The target is an ASCH domain-containing protein from Pelagibius, possibly just one domain of it. Its site combines a helix near the N-terminus with neighbouring loops.

Target sequence: MSEAAEVAAYRVRMKADLGLEADTVVEAFRFGDSPDLADQLVELVVSGPKRATVGWIADAELDGEVLAEVGDHFIVLDGAGRPRCTIRVTETRRGSLLSADEAFAWDEGEGDRTLAWWLDGHREFFARRSVEIGLPFDEAESELLFERFEVVHRAG

Starting minibinder, 86 residues: VAFEDLSPEEQERQRRILAEIRREQLIQDRFVVAYALVKEREFGGLPPPSAEEKFDAAFERYRALGGASDPLAYAIAREVIESAQR

Computed backbone of the complex, before any changes:
Amino acid sequence: MSEAAEVAAYRVRMKADLGLEADTVVEAFRFGDSPDLADQLVELVVSGPKRATVGWIADAELDGEVLAEVGDHFIVLDGAGRPRCTIRVTETRRGSLLSADEAFAWDEGEGDRTLAWWLDGHREFFARRSVEIGLPFDEAESELLFERFEVVHRAG
Amino acid sequence: VAFEDLSPEEQERQRRILAEIRREQLIQDRFVVAYALVKEREFGGLPPPSAEEKFDAAFERYRALGGASDPLAYAIAREVIESAQR
């Protein structure tokens, strides 16, 4: 069964389990920019403390993606593209990288969960994305979408 | 960012993107349901191993034909599972 078929099968089951309408849009995604990072980050969601994420709005718009809104559901995939869980967005805000605070870094649940570690890691991440998409990243000016979420369904 | 905070042009672009995503998901979900129903009704929930190997090709054939209807999804799913018994 292909990745697309496996995701579709999980989406049908997840909607039924949660009582969502059949035509509810539920997109699937992987955290990070590599399969290994996707594996690590989804494990933090499923088995660890990760309950927040941040994305670069211009990057999403270049890819033709719709920005997350409060109440949206998403399927989180592992590095092999297999569904692991469903999250529901509970909060969003726009801001620069420098607008991040200690509470958000704690809720994102990565590394030692400090703001300093969070900033260092995200500077590196957005520097890589900047090169990959050919857009300059400015930590004081580039708009990010900060999201908090809850885990509402597990695939396995 | 709430949908209502977007410009009229941005709102229309988001509506078009969401409509395409909804259409693609319904195509995928429709085939998955049809395959499960055929498997349950005709094979007791245990399809032949060769049917599972052909699932992805059958799904892509369904999508390529537009994925427009449940009868089409059922027909393709039945054909794949029946052919696996030969």
């Amino acid at each position: 069964m292909s990745e697309a078929a496996e995701v579709a099968a999980y989406r049908v089951r997840m909607k039924a389990d949660l009582g969502l309408e059949a035509d509810t849009v539920v997109e699937a995604f992987r955290f990070g920019d590599s399969p290994d990072l996707a594996d690590q980050l989804v494990e933090l969601v499923v088995s660890g403390p990760k309950r927040a994420t941040v994305g670069w709005i211009a990057d999403a718009e270049l890819d033709g993606e719709v920005l997350a809104e409060v109440g949206d559901h998403f399927i989180v995939l592992d590095g092999a593209g297999r569904p692991r869980c469903t999250i529901r967005v509970t909060e969003t805000r726009r801001g620069s990288l420098l607008s991040a605070d200690e509470a958000f870094a704690w809720d994102e649940g990565e590394g030692d969960r400090t703001l300093a570690w969070w900033l260092d890691g995200h500077r590196e991440f957005f520097a890589r994305r900047s090169v990959e998409i050919g857009l300059p990243f400015d930590e004081a000016e580039s708009e990010l979408l900060f999201e908090r979420f809850e885990v509402v369904h597990r695939a396995g | 960012v709430a949908f209502e905070d977007l410009s009229p042009e941005e709102q229309e672009r988001q509506r078009r993107i969401l409509a395409e995503i909804r259409r693609e998901q319904l195509i995928q979900d429709r085939f998955v349901v049809a395959y499960a129903l055929v498997k349950e009704r005709e094979f007791g929930g245990l399809p032949p191993p060769s049917a599972e190997e052909k699932f992805d090709a059958a799904f892509e054939r369904y999508r390529a034909l537009g994925g427009a209807s449940d009868p089409l999804a059922y027909a393709i799913a039945r054909e794949v599972i029946e052919s696996a018994q030969r």

The target helix offers small nonpolar side chains (Ala5, Ala8, Ala9, Val12) beside positively charged Arg11 and Lys15. The target loops mix nonpolar Val25 and Val66 with acidic Asp23, Glu27 and Glu69. The binder meets this surface mainly through its first helix.

Every structure and binding effect described here is computed, not measured. Each variant edits the binder's running best, and its edits carry forward only where stated.

## Position 6

Binder Leu6, in a loop, only grazes target Arg94. Would proline in place of Leu6 give a better binder? Yes, a better one is predicted, and it becomes the running best. Pro6 rests against Arg94, while binder Phe3 takes over from Val1 there and also reaches target Gly95 and Ser96. Proline's rigidity may steady the loop.

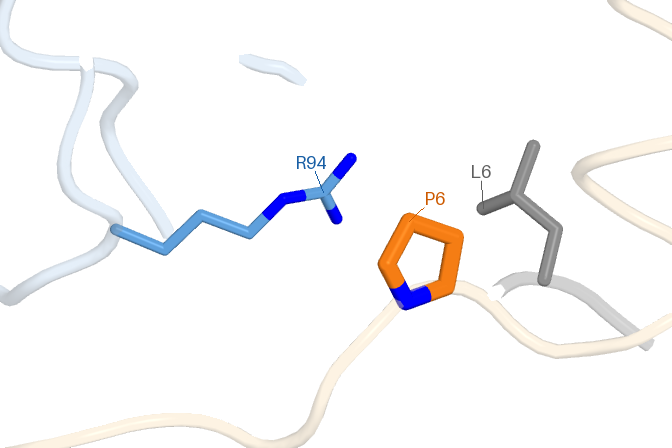
Proline in place of Leu6 near target Arg94, with the old side chain gray, the new one orange and the target blue. Each close-up shows one of several predicted models, with close polar atoms joined by dashes; some don't hold up in repeat predictions, and the text doesn't count them.

## Position 14

Binder Gln14, in the first helix, touches target Val66 and Leu67 and hydrogen-bonds to the latter's backbone. Is the variant with arginine in place of Gln14 worse than the running best? No, they are predicted to be comparable, so Gln14 stays. Arginine keeps the backbone bond and adds salt bridges to target Glu69 and Asp72, perhaps too solvent-exposed to contribute much.

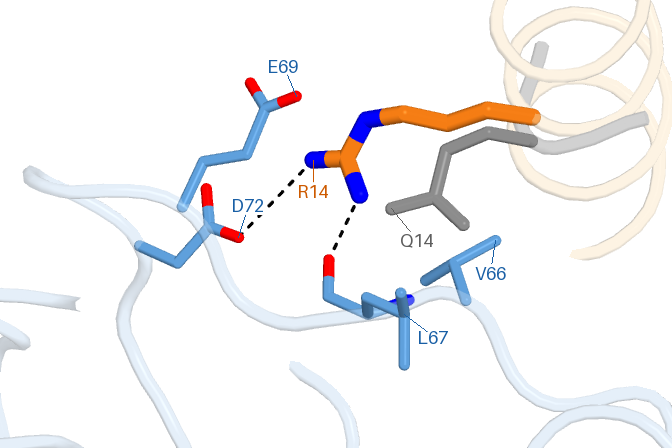
Arginine in place of Gln14, with target Val66, Leu67, Glu69 and Asp72.

## Positions 10 and 29

In the first helix, binder Glu10 pairs with target Arg94 near like-charged Glu61, while binder Asp29 forms salt bridges with target Arg11 and Lys15 and touches Val12. Do phenylalanine in place of Glu10 and leucine in place of Asp29 hurt binding? Yes, predicted binding suffers greatly. No reliable complex emerges, plausibly because both edits remove charge pairs.

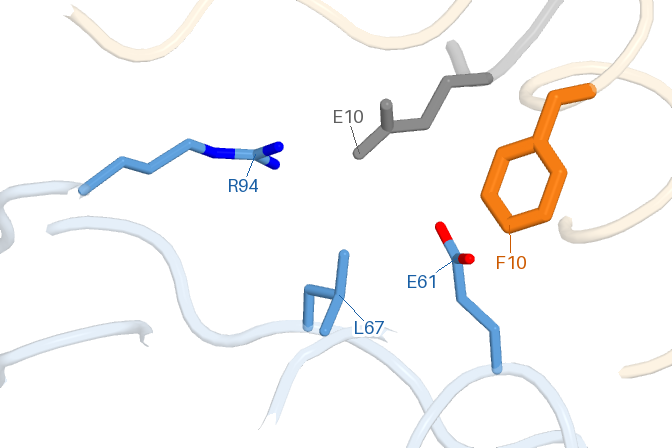
Phenylalanine in place of Glu10, overlaid on the earlier pose, with target Glu61, Leu67 and Arg94.

## Positions 14 and 25

Binder Gln14 bonds to target Leu67. Binder Gln25, midway along the first helix, touches target Arg11 and Val25 and hydrogen-bonds to Glu27 and the Val26 backbone. What happens with asparagine in place of Gln14 and tyrosine in place of Gln25? Predicted binding gets far weaker, and the binder's placement is uncertain. Asparagine may fall short, or tyrosine may crowd the site.

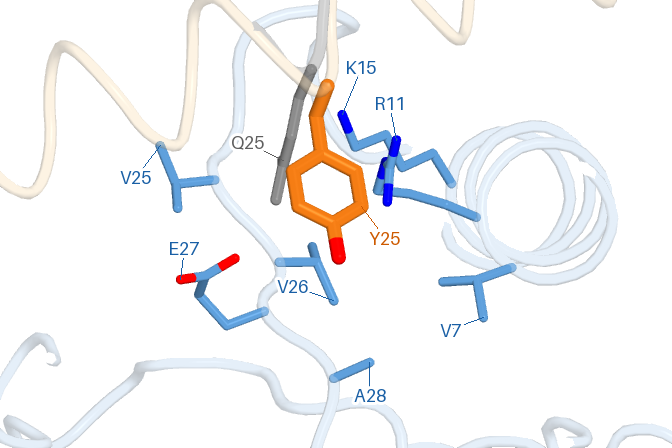
Tyrosine in place of Gln25, overlaid on the earlier pose, with target Arg11, Val25, Val26 and Glu27.

## Positions 14 and 26

Binder Gln14 meets target Val66 and Leu67, and binder Leu26 leans on target Asp23. Do leucine in place of Gln14 and valine in place of Leu26 raise or lower affinity? Predicted affinity falls sharply, with no dependable pose. Leucine's side chain cannot hydrogen-bond, and valine suits helices less well; either could matter.

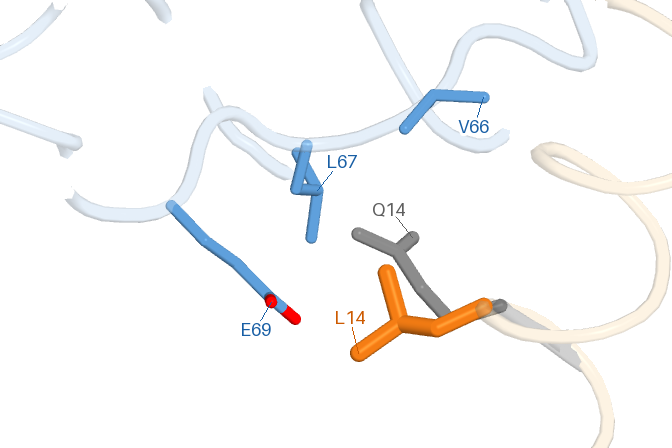
Leucine in place of Gln14, overlaid on the earlier pose, with target Val66, Leu67 and Glu69.

## Position 25

Binder Gln25 hydrogen-bonds to target Val26 and Glu27. Would glutamate in place of Gln25 give a better binder? No, a far worse one is predicted, and it cannot be placed reliably. Glutamate keeps the shape but loses a hydrogen-bond donor and brings negative charge near Glu27, which this particular design may be unable to absorb.

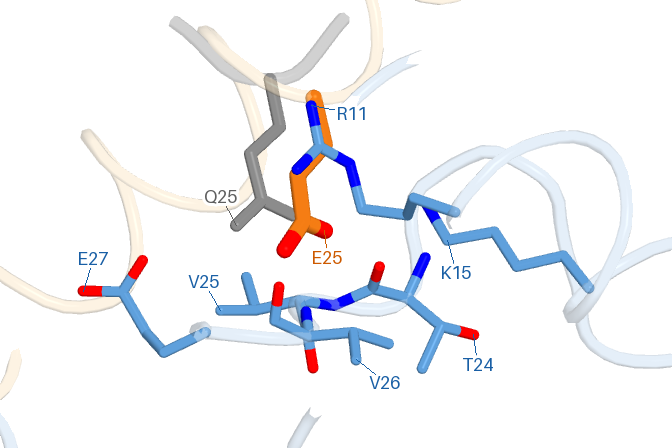
Glutamate in place of Gln25, overlaid on the earlier pose, with target Arg11, Val26 and Glu27.

## Positions 14 and 71

Binder Gln14 touches target Val66 and Leu67, while Pro71, in the binder's third helix, has no lasting target contact. Is the variant with arginine in place of Gln14 and alanine in place of Pro71 worse at binding? No, it is predicted to be better, and both edits carry forward.

Arg14 again pairs with target Glu69 and Asp72, though binder Glu10 loses its bridge to target Arg94. Since arginine alone makes little difference, alanine appears to matter, by itself or with arginine, perhaps by favoring a regular helix.

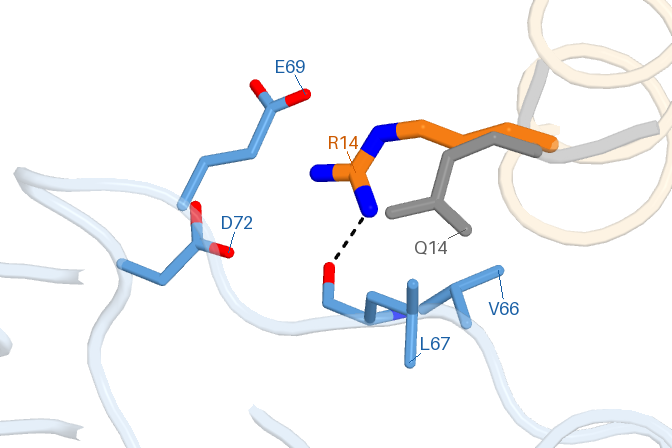
Arginine in place of Gln14, with target Val66, Leu67, Glu69 and Asp72.

## Position 32

Binder Val32, in the first helix, sits against target Ala8 and Ala9. Does isoleucine in place of Val32 hurt binding? Yes, predicted binding weakens. Isoleucine also reaches target Val12, but its extra bulk may fit poorly between closely packed helices.

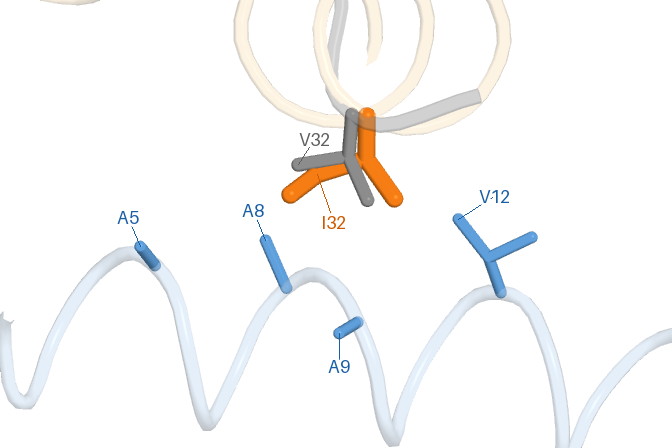
Isoleucine in place of Val32, with target Ala5, Ala8, Ala9 and Val12.

## Positions 28 and 29

Binder Gln28 touches target Ala8 and hydrogen-bonds to Arg11, which binder Asp29 also engages. What happens with tryptophan in place of Gln28 and leucine in place of Asp29? Modelled binding gets much weaker, leaving no trustworthy pose. Nonpolar replacements probably leave Arg11 short of polar partners.

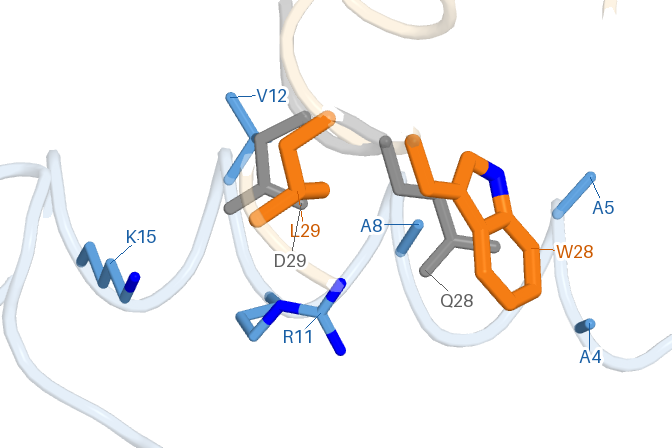
Tryptophan in place of Gln28 and leucine in place of Asp29, overlaid on the earlier pose, with target Ala8, Arg11 and Lys15.

## Position 29

Binder Asp29 bridges target Arg11 and Lys15. Does the variant with valine in place of Asp29 gain or lose affinity? It loses a great deal of predicted affinity, and no convincing complex forms. This lone edit suggests that nonpolar packing cannot replace those salt bridges.

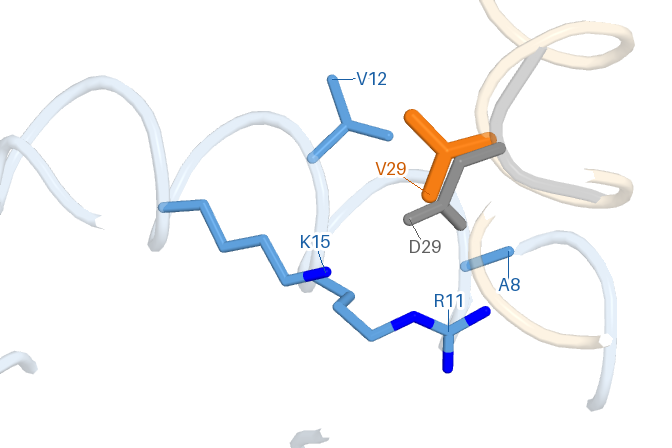
Valine in place of Asp29, overlaid on the earlier pose, with target Arg11, Val12 and Lys15.

## Positions 6 and 25

Binder Pro6 now just brushes target Arg94, and binder Gln25 meets target Arg11, Val25 and the Val26 backbone. Would leucine in place of Pro6 and glutamate in place of Gln25 give a better binder? No, a worse one is predicted. Glu25 keeps the backbone bond and pairs with Arg11, but Leu6 makes no steady contact, and binder Phe3 leaves target Arg94, Gly95 and Glu143. A looser loop may contribute.

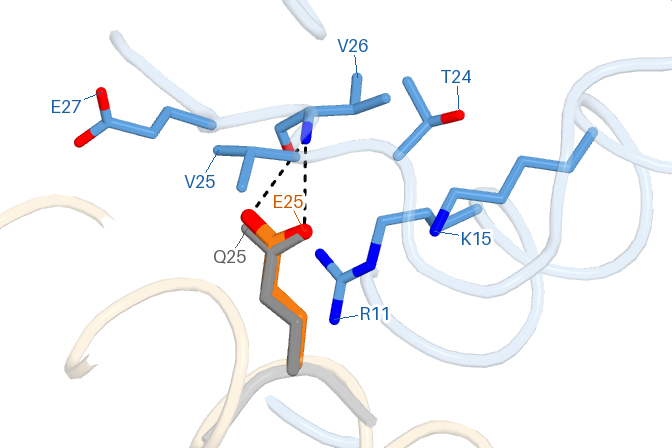
Glutamate in place of Gln25, with target Arg11, Val25 and Val26.

## Positions 25 and 63

Binder Gln25 lies against target Arg11 and Val25, while Arg63, in the binder's second helix, has no steady target partner. Is the variant with glutamate in place of Gln25 and valine in place of Arg63 worse? No, predicted binding is comparable, and neither edit is kept. Glu25 pairs with Arg11 and binder Phe59 gains target Ala4, Ala5 and Ala8, but binder Asp56 loses a hydrogen bond to target Ser2. Gains and costs may cancel.

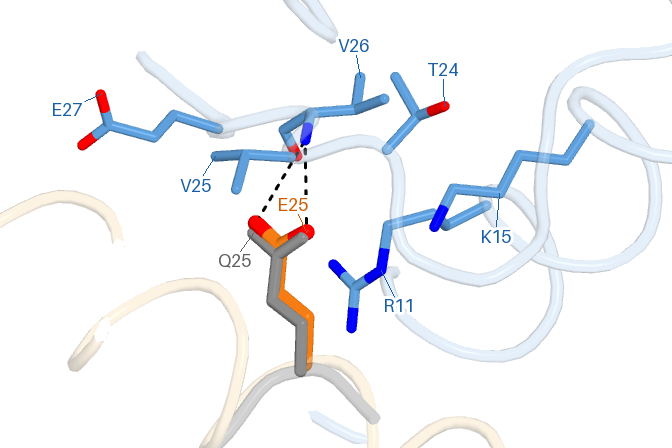
Glutamate in place of Gln25, with target Arg11, Val26 and Glu27.

## Positions 35 and 63

Neither binder Tyr35, in the first helix, nor Arg63 consistently touches the target. Do tryptophan in place of Tyr35 and valine in place of Arg63 hurt binding? No, they are predicted to help, and both join the running best.

Neither new residue makes steady contact, but binder Phe59 again settles onto target Ala4, Ala5 and Ala8, while binder Phe3 and Asp56 lose some contacts. Both Val63 variants share the Phe59 packing, suggesting an indirect effect, though neither edit can be credited alone for the improvement.

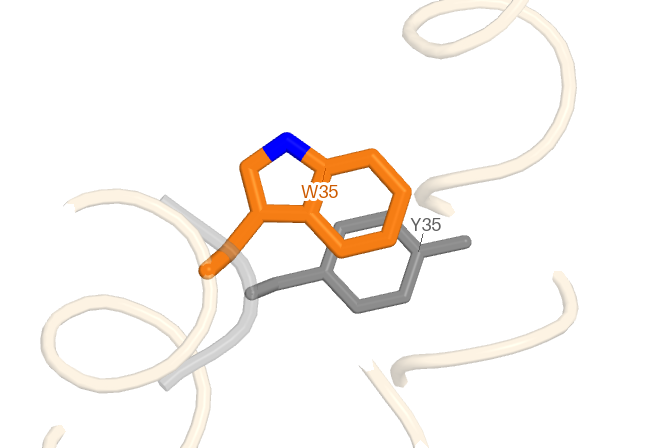
Tryptophan in place of Tyr35, with no target residue near enough to draw.

## Positions 25 and 46

Binder Gln25 bonds to the target's Val26 backbone, while Leu46, in a binder loop, lacks a regular target contact. What happens with glutamate in place of Gln25 and aspartate in place of Leu46? Predicted binding is roughly unchanged, and the running best stands. Asp46 finds no steady partner. Glu25 pairs with target Arg11, a gain perhaps offset by nearby target Glu27.

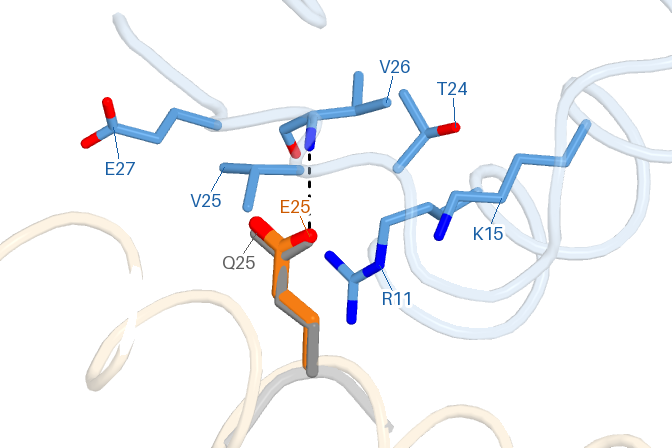
Glutamate in place of Gln25, with target Arg11, Val26 and Glu27.

## Positions 25 and 28

Binder Gln25 and Gln28 both contact target Arg11. Do glutamate in place of Gln25 and glycine in place of Gln28 raise or lower affinity? Computed affinity drops steeply, and the pose is unresolved. Glycine removes a hydrogen bond and may loosen the helix, but glutamate could share the blame.

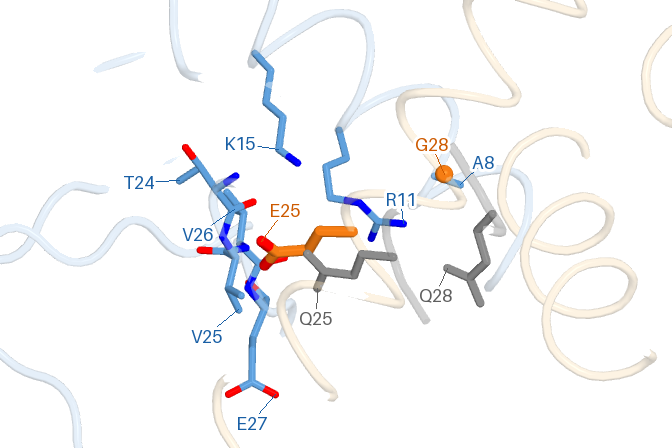
Glutamate in place of Gln25 and glycine in place of Gln28, overlaid on the earlier pose, with target Ala8, Arg11 and Val26.

## Positions 26 and 29

Binder Leu26 touches target Asp23, and binder Asp29 pairs with target Arg11 and Lys15. Would tyrosine in place of Leu26 and isoleucine in place of Asp29 give a better binder? No, the prediction is far worse, with no credible placement. Losing the acid is a likely cause, though tyrosine's share is unknown.

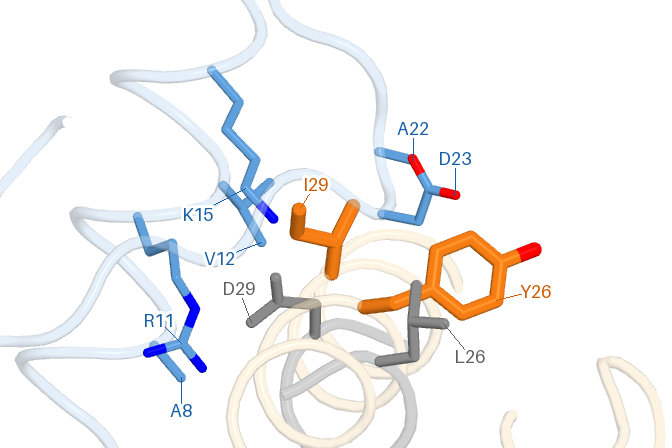
Tyrosine in place of Leu26 and isoleucine in place of Asp29, overlaid on the earlier pose, with target Arg11, Lys15 and Asp23.

## Positions 29 and 32

Binder Asp29 holds target Arg11 and Lys15, and binder Val32 now touches target Ala8, Ala9 and Val12. Is the variant with histidine in place of Asp29 and leucine in place of Val32 worse? Yes, predicted binding is much worse, and its geometry is uncertain. Histidine lacks the negative charge, and leucine may crowd the target helix.

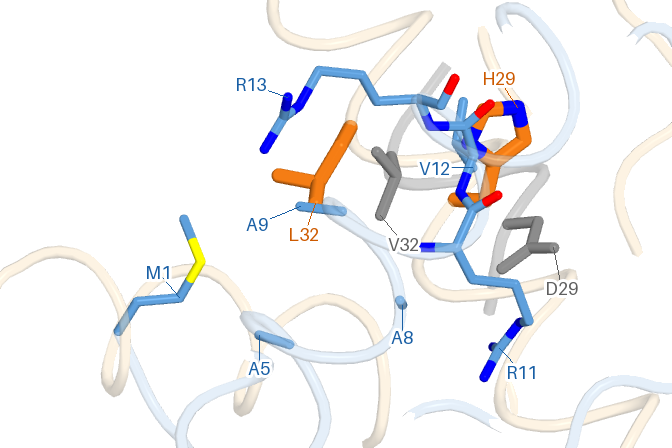
Histidine in place of Asp29 and leucine in place of Val32, overlaid on the earlier pose, with target Ala8, Ala9, Arg11 and Val12.

## Positions 21 and 25

Binder Ile21 lies on target Val25 and Glu27, and binder Gln25 bonds to the target's Val26 backbone. Do arginine in place of Ile21 and valine in place of Gln25 hurt binding? Yes, severely, in the prediction. Arg21 pairs with Glu27 and bonds to the target's Gly64 backbone, but the new valine touches only target Arg11. Losing the Val26 bond and both positions' packing against target Val25 probably outweighs the gains.

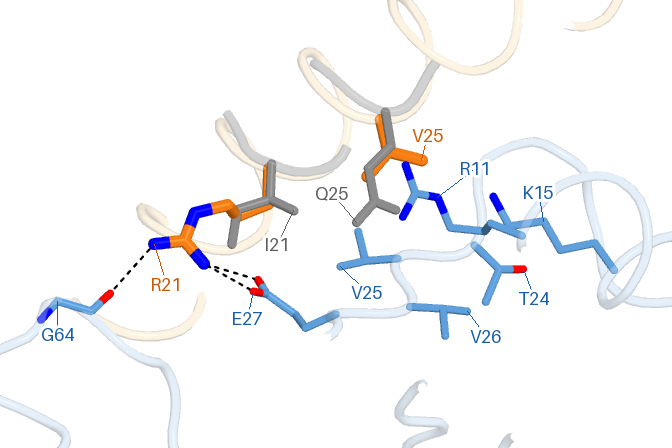
Arginine in place of Ile21 and valine in place of Gln25, with target Arg11, Val25, Val26, Glu27 and Gly64.

## The overall best

The best design carries Pro6, Arg14, Trp35, Val63 and Ala71. It is predicted to bind far better than the start, with a confidently modelled interface.

Final sequence: VAFEDPSPEEQERRRRILAEIRREQLIQDRFVVAWALVKEREFGGLPPPSAEEKFDAAFERYVALGGASDALAYAIAREVIESAQR

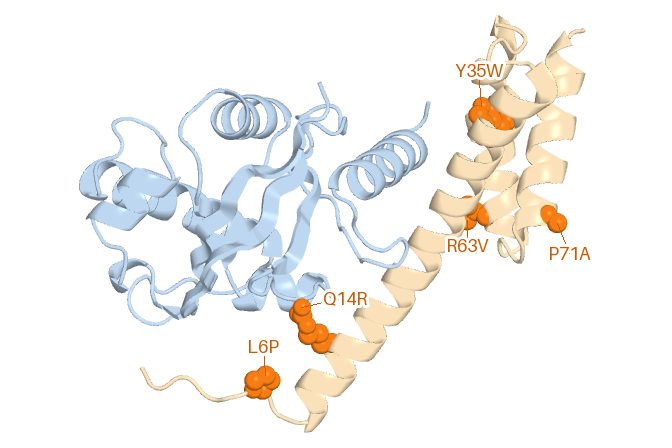
The final complex, with the target pale blue, the binder pale orange and side chains that differ from the start as orange spheres.

The predictions favor a polar centre on the binder's first helix: Asp29 for target Arg11 and Lys15, Gln28 for Arg11, and Gln25 for the target's Val26 backbone. Nonpolar packing flanks it, with binder Ile17 and Leu18 on target Val66, binder Ile21 on target Val25, and binder Val32, Val33, Phe55 and Phe59 along the target helix. They also favor binder Pro6, Arg14 (facing target Glu69 and Asp72) together with Ala71, and Trp35 together with Val63.

They disfavor removing the acid at binder position 29 or enlarging Val32. Variants that replace Gln28, or put tyrosine or valine at position 25, also fare badly, though always alongside another edit. Glutamate at 25 is tolerated in some Arg14 designs but never appears in an improved one. Added contacts alone do not ensure better predicted binding.